# Side-chain changes in a nanobody against D-alanyl carrier protein

The starting design is a nanobody (VHH) of 122 residues, set against the D-alanyl carrier protein of Dellaglioa algida with its CDR2, CDR3 and part of its framework. All structures and outcomes here come from prediction and may not match real binding.

Target sequence: MNTKDKVLEILENTTDSAEVRNNLDINIFDEGLLDSMGSIQLILELQNELGIDIPISEFERSEWATPNLIIAKVESMI

Starting nanobody: QVQLAESGGGLVQAGGSLRLSCAASGRTDRIQAMGWFRQAPGKERDFVAGITIREGLTYYADSVKGRFTITRDNYKNTLYLQMDSLKPEDTAVYYCKGLLFDYETRKFSKVWGQGTLVTVSS

The predicted pose of the binder on its target:
């Protein structure tokens, strides 16, 4: 499974929504799909599954707001 | 298995304070993050505050920033929510939530407490 597919699987699990696969530009915070604790879960799952280091203190919602932004961000860290 | 038990709810006048507690028991070494959620009658559960266990980083809903403080006692495995400057709109059942990691399946899971009622009268 490539990085994009892993990120989308994690997003679907943390948001409990298939919309993250259907609209890669959906704003997950504006649409209420993820709250702050869900964001913590997302970060921890990404680190655990992909072996990347995401400092939780540096998390900014605007940089992580859509599946496309998250995929791009994660890919830049590999 | 992790169990969470909330306490400290009650009736308080607007402007008052309460401190909620959430005692964690069982496999508490699995807990990665904890948080508080609240549910007003007829509404969905809304996030209130959260804390990461290892880093101690805290997060708050905009509606409670500056009024609520989340803390954790590592020795007692107890999560606290200090609620100051309470408003009638803070009236809700408050739930403790834990984010767990199962290293056998390598999956995260969630556990909820039973809730404690907070009523803020005007």
């Amino acid at each position: 499974m490539n990085t994009k597919d892993k990120v989308l699987e994690i997003l679907e699990n943390t948001t409990d929504s298939a919309e993250v696969r259907n609209n890669l530009d959906i704003n997950i915070f504006d649409e209420g799909l993820l709250d702050s604790m869900g964001s913590i879960q997302l970060i921890l799952e990404l680190q655990n599954e992909l072996g990347i280091d995401i400092p939780i203190s540096e998390f900014e919602r605007s940089e992580w707001a859509t599946p496309n932004l998250i995929i791009a961000k994660v890919e830049s860290m590999i | 298995q992790v169990q969470l038990a909330e306490s400290g709810g009650g009736l308080v006048q607007a402007g008052g304070s309460l401190r909620l507690s959430c005692a964690a028991s069982g496999r508490t070494d699995r807990i990665q993050a904890m948080g508080w959620f609240r549910q007003a009658p007829g509404k969905e559960r809304d996030f209130v505050a959260g804390i990461t266990i290892r880093e101690g980083l805290t997060y708050y809903a905009d509606s409670v920033k500056g009024r609520f403080t989340i803390t954790r006692d590592n020795y007692k495995n107890t999560l606290y929510l200090q609620m100051d400057s309470l408003k009638p709109e803070d009236t809700a059942v408050y739930y403790c939530k834990g984010l767990l990691f199962d290293y056998e399946t390598r999956k995260f899971s969630k556990v909820w407490g039973q809730g404690t009622l907070v009523t803020v009268s005007s």

Residues are numbered sequentially along each chain, not by an antibody scheme, and every change is made in the binder.

The binder's framework F37 and CDR3 K97 lie against the target's helical M37, while framework F47 covers target D35, S36 and M37. In CDR2, T52 meets target I40, Y59 meets S36 and I40, and L57 rests on I56 and S57. In CDR3, L99 touches target Q41, F108 lies across L44 and E45, and F101 reaches N48.

## Step 1: G35E, T52R, L99I

This combination ranks far lower than the start and is dropped. No reliable pose emerges, so its contacts are unknown. Binder G35, in CDR1, grazed target M37 and T52 touched I40, so large charged side chains may be unwelcome beside these nonpolar residues. L99I also alters the shape facing target Q41.

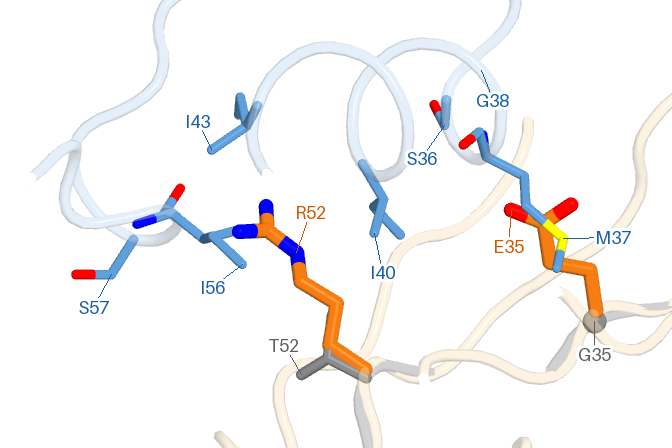
T52R and G35E laid onto the earlier pose near target M37 and I40, with old side chains gray, new ones orange and target residues blue. These views use one predicted model apiece and draw its polar contacts as dashes; a bond that most other predictions lack is treated as absent in the text.

## Step 2: T52L, K97Y, F108L

These changes are predicted to weaken binding, and the start remains the running best. Binder L52 trades target I40 for L44 and I56, Y97 stays on M37, and L108 adds Q41 to L44 and E45. Binder Q32 gains a hydrogen bond to target N48, but F47 leaves target D35 and Y59 leaves S36. The losses at that end may outweigh the gains.

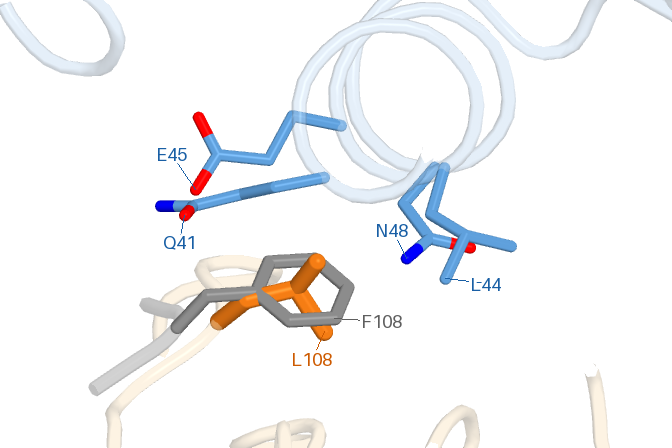
F108L with target Q41, L44, E45 and N48.

## Step 3: L99V, R106Y

The pair ranks lower and is set aside. Its placement is uncertain. Valine may be too short to keep leucine's contact with target Q41, while tyrosine removes a positive charge that lay close to target N48 and E49.

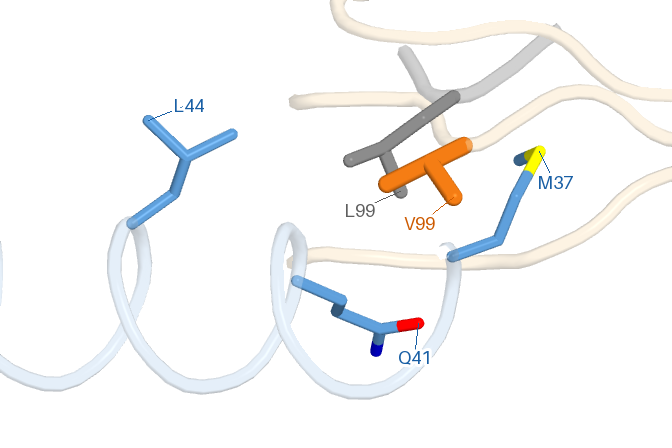
L99V with target M37, Q41 and L44.

## Step 4: E55D, K107S

Predicted binding weakens, and neither change is kept. Binder E55 only brushed target I56, and K107 had no consistent partner. The variant has no dependable pose, and the old contacts do not explain the decline.

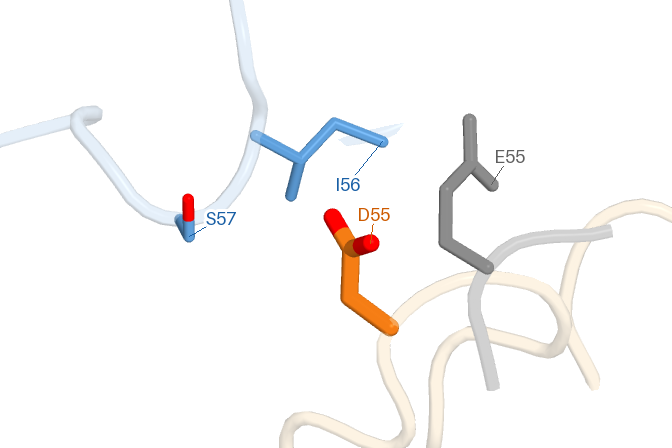
E55D beside target I56 and S57.

## Step 5: G35I, F101N, F108W

This set ranks far lower and is discarded. With no trustworthy pose, the cause is open. Isoleucine adds bulk near target M37, asparagine removes the ring that met N48, and tryptophan enlarges the ring over L44 and E45.

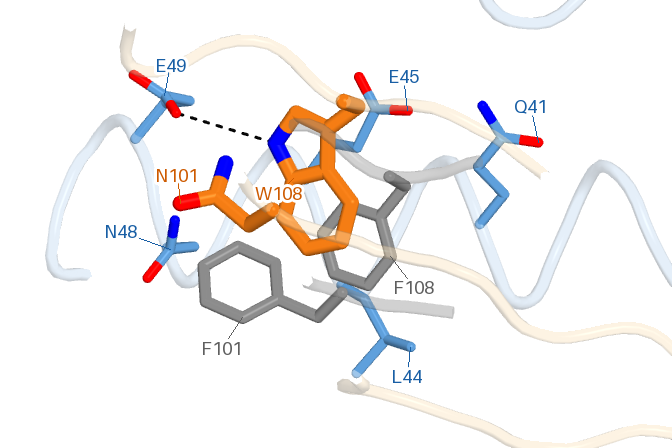
F108W and F101N with target Q41, L44, E45, N48 and E49.

## Step 6: Y59R, F108K

A large weakening of binding is predicted, so the start stands. The complex cannot be placed reliably. Both changes swap an aromatic ring for a flexible, charged chain, which plausibly gives poorer cover to the target's nonpolar I40 and L44.

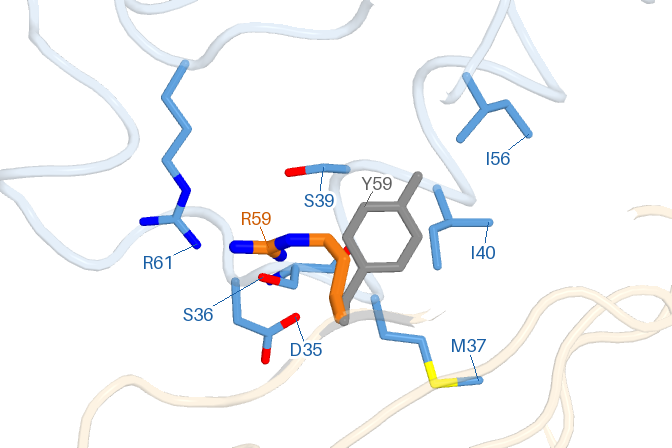
Y59R laid onto the earlier pose near target S36, I40 and I56.

## Step 7: G35Y

On its own, this change ranks far lower and is dropped. It leaves no settled pose. Glycine, with no side chain, sat just within reach of target M37, and a ring probably crowds that space. Limited room would also fit the glutamate and isoleucine variants in steps 1 and 5.

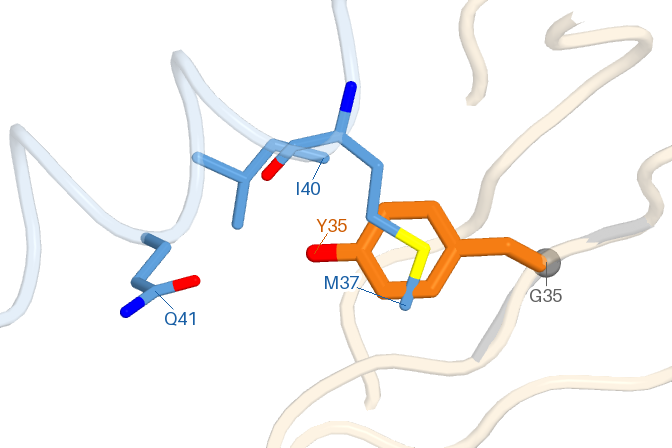
G35Y laid onto the earlier pose beside target M37, I40 and Q41.

## Step 8: A33I, G98R, R106A

The variant ranks lower and is not carried forward. Binder A33 lightly touched target M37 and I40, and G98 skimmed M37. Both grow here, while position 106 loses its charge near target E49. An uncertain pose leaves these effects unresolved.

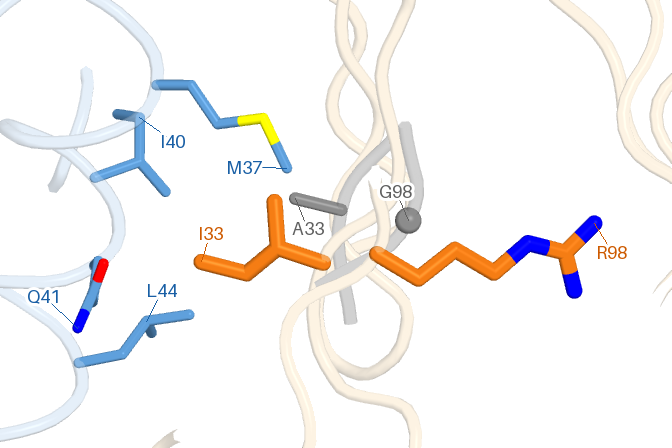
A33I and G98R with target M37, I40, Q41 and L44.

## Step 9: G35A, F101R

Together these are predicted to weaken binding, and both are dropped. No clear pose shows what arginine does in place of the ring on target N48. Even a methyl group at binder position 35 may crowd target M37, though the pairing prevents a firm conclusion.

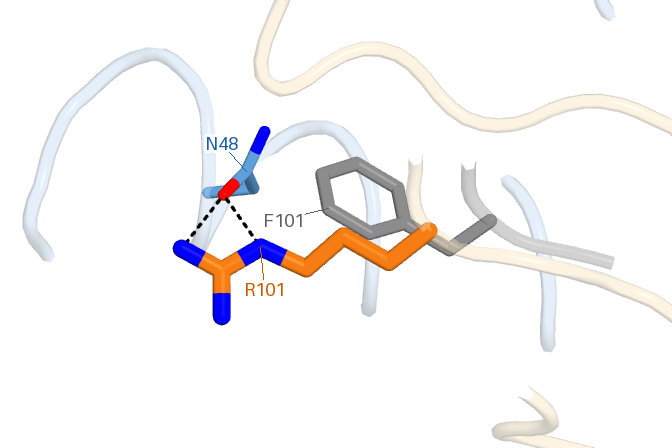
F101R beside target N48.

## Step 10: E55L, F108Y

This pair ranks far lower, leaving the start in place. Leucine removes a charge near target I56, and tyrosine adds a hydroxyl to the ring over L44 and E45. That hydroxyl may lack room or a partner, but the pose is too doubtful to tell.

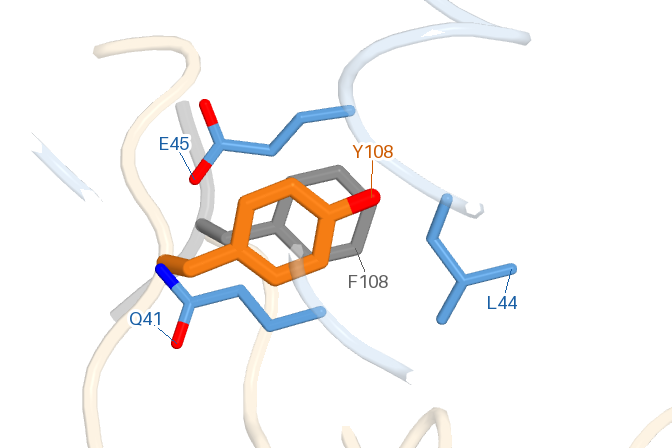
F108Y with target Q41, L44 and E45.

## Step 11: Y59F, L99N, F108Y

Binding is predicted to weaken, and the set is discarded. Its position on the target is unresolved. Besides repeating F108Y, it removes a hydroxyl from the ring beside target S36 and puts a polar amide opposite Q41, possibly sacrificing useful nonpolar contact.

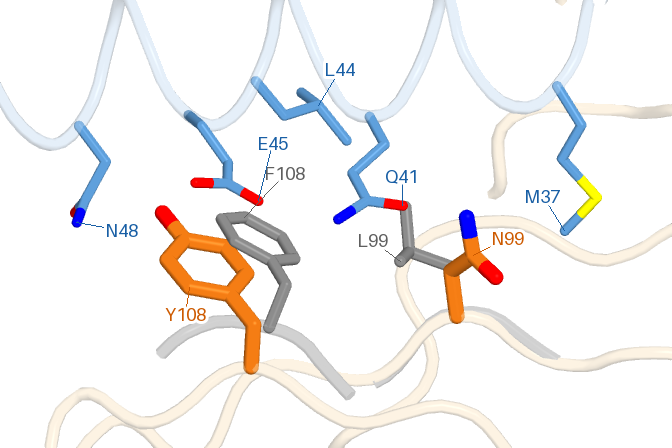
F108Y and L99N laid onto the earlier pose near target M37, Q41, L44 and E45.

## Step 12: Y59F, G98L

The ranking is essentially unchanged, and the start remains the running best. Binder F59 keeps target I40 but loses S36, L98 only skims M37 as glycine did, and R106 gains a hydrogen bond to target N48. The tyrosine hydroxyl appears dispensable in this combination, and position 98 can evidently hold a larger residue.

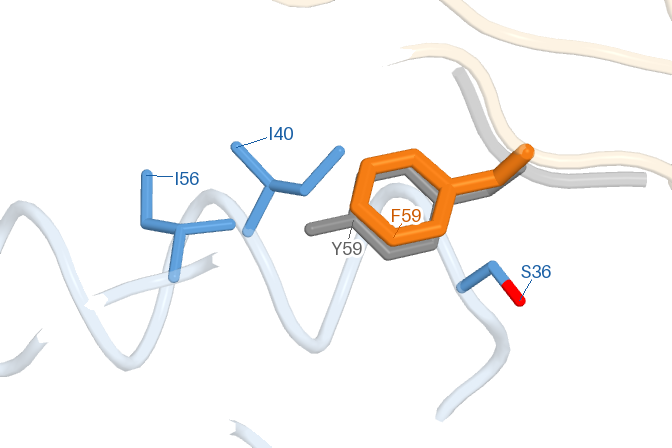
Y59F with target S36, I40 and I56.

## Step 13: T52I, R54K, K110R

This variant ranks level with the start and is not adopted. Binder I52 adds target I56 to I40, while position 54 still has no regular partner. Where K110 only brushed target Q41, R110 hydrogen-bonds to it and to the T14 backbone, and forms a salt bridge with D16. These additions bring no net gain, perhaps because exposed polar groups must give up water to pair.

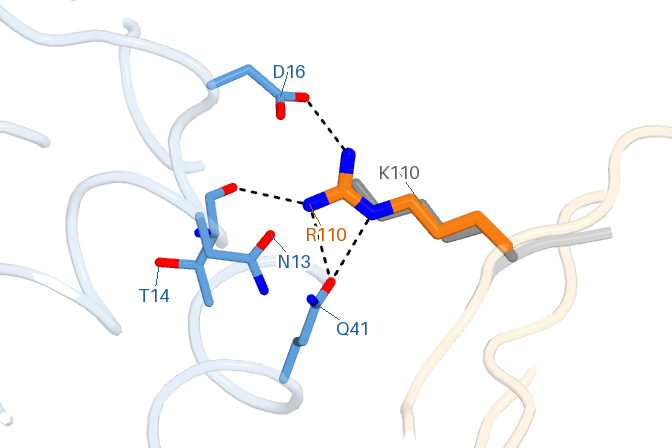
K110R with target N13, T14, D16 and Q41.

## Step 14: L57K, G98T, L99F

Predicted binding weakens sharply, and the changes are dropped. No credible pose remains. Lysine brings a charge to the target's nonpolar I56, threonine adds a branch near M37, and phenylalanine puts a rigid ring opposite Q41. Any of these could contribute.

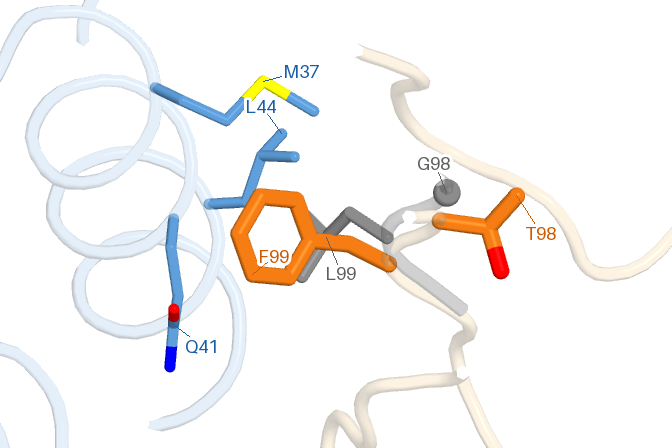
L99F and G98T with target M37, Q41 and L44.

## Step 15: A33V, L57F, F101K

This combination ranks higher and becomes the running best. The pose shifts. Binder V33 sits against target M37 and Q41, where alanine only grazed M37 and I40, and F57 keeps leucine's partners, I56 and S57. K101 gives up the ring's contact with target N48 to lie along E45 and form salt bridges with E45 and E49.

Elsewhere, binder Q32 hydrogen-bonds to target Q41 and E45, and K97 forms a salt bridge with D35. Binder F47 loses target D35, T52 loses I40 and Y59 loses S36. Better charge pairing and a closer fit around M37 plausibly outweigh those losses, although no change is isolated.

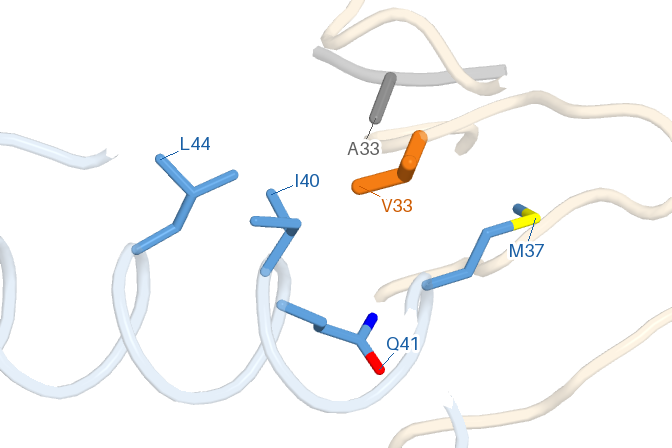
A33V with target M37, I40, Q41 and L44.

## Step 16: F108I

This single change is predicted to strengthen binding greatly and is carried forward. In the shifted pose, binder F108 touched target N13, T14, Q41 and E45. Isoleucine retains T14, Q41 and E45, and its backbone now hydrogen-bonds to the backbone of N13, while binder Q32 loses its bond to E45.

The compact, branched side chain may let the main chains approach. Leucine here was part of a lower-ranked set in step 2, but with other changes and before the shift, so smaller size alone is not an established rule.

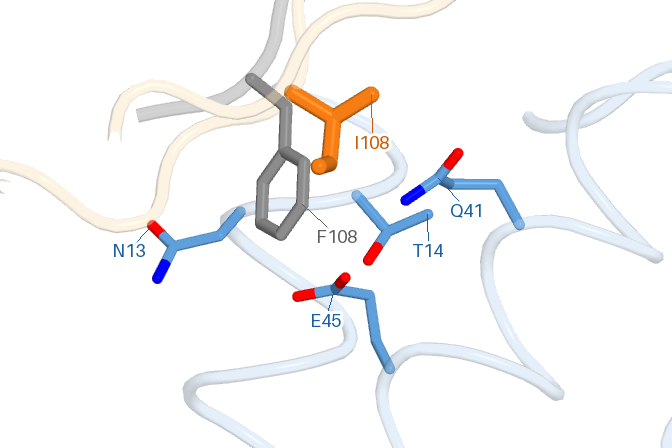
F108I with target N13, T14, Q41 and E45.

## Step 17: F57L, G98R

The pair ranks lower than the step 16 design, which stays the running best. Binder L57 holds target I56 but loses S57, and R98 merely skims M37, as glycine did. Binder K107 gains a salt bridge with target D16, while I108 loses E45. The ring may span I56 and S57 better in this pose, though arginine could also be responsible.

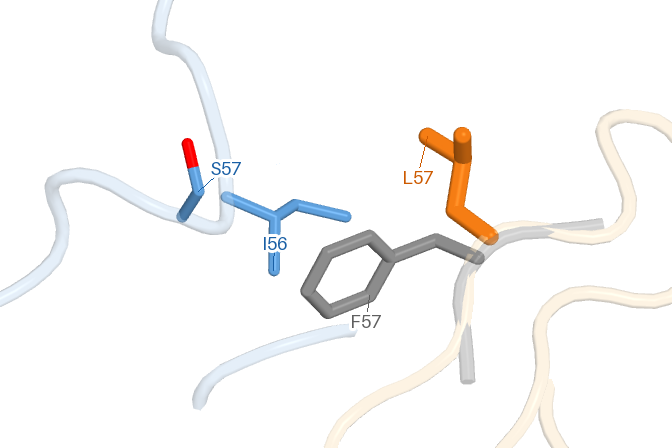
F57L with target I56 and S57.

## Step 18: R54K, K101F, E104V

These changes are predicted to weaken binding greatly and are discarded. Binder F101 returns to target N48, giving up the salt bridges with E45 and E49. K54 loses arginine's faint touch on N48, and position 104 remains without a steady partner.

The pose shifts: binder F47 regains target D35, Y59 regains S36 and T52 moves from L44 to I56, while V33 loses Q41 and K97 loses its bridge to D35. This partial return to the starting contacts suggests that K101 helps hold the newer pose.

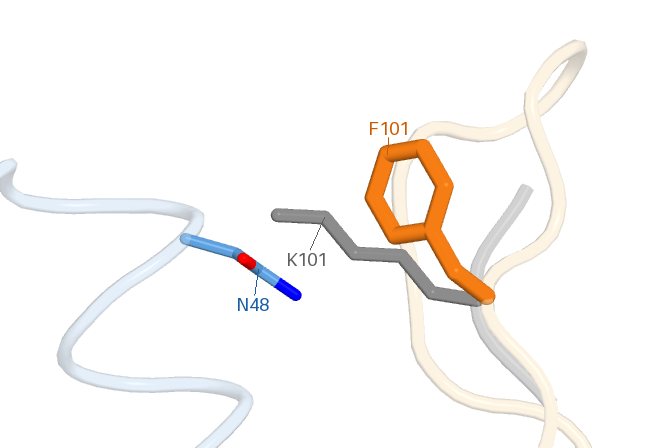
K101F beside target N48, with the old binder laid onto the new pose.

## Step 19: Y59W, L99M

The pair ranks higher than the step 16 design and is kept. Where binder Y59 touched only target I40, W59 also covers M37 and hydrogen-bonds to S36. M99 keeps leucine's contacts with M37 and Q41. The broad indole ring, with its hydrogen-bond donor, is the more visible explanation, but methionine's flexibility may also help.

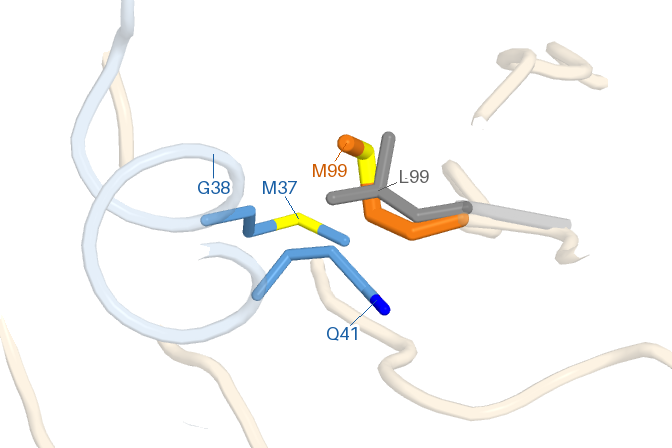
L99M with target M37, G38 and Q41.

## The resulting design

The step 19 design is the best overall. It carries A33V, L57F, Y59W, L99M, F101K and F108I, ranks far higher than the start and has a confidently predicted interface.

Final sequence: QVQLAESGGGLVQAGGSLRLSCAASGRTDRIQVMGWFRQAPGKERDFVAGITIREGFTWYADSVKGRFTITRDNYKNTLYLQMDSLKPEDTAVYYCKGMLKDYETRKISKVWGQGTLVTVSS

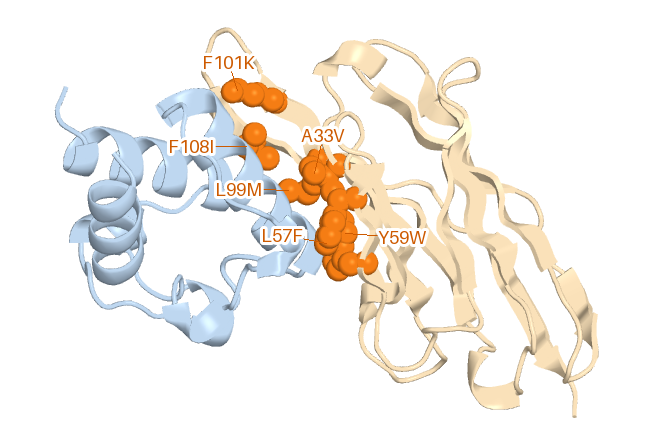
The whole final complex, with the target pale blue, the binder pale orange and side chains that differ from the start as orange spheres.

## What this target wants

The predictions favor a largely nonpolar enclosure for target M37, built from binder V33, F37, F47, W59, M99 and the side chain of K97. Next to it, they favor aromatic residues in CDR2: W59 over target I40 with a hydrogen bond to S36, and F57 across I56 and S57. Binder Q32 supplies a hydrogen bond to target Q41.

At the acidic edges, they favor lysines, with binder K97 opposite target D35 and K101 opposite E45 and E49. The clearest single gain is isoleucine at binder position 108, nestled among target N13, T14, Q41 and E45 with a backbone bond to N13.

The predictions favor keeping glycine at binder position 35, since every variant that replaced it ranked lower, though only tyrosine was tried alone. More tentatively, as the evidence comes from combined changes in the starting pose, they disfavor charges at 52, 57 and 59, larger rings or lysine at 108, and anything tried at 99 other than leucine or methionine. Extra salt bridges to target D16 came with no improvement, so new contacts alone are a poor guide to predicted binding.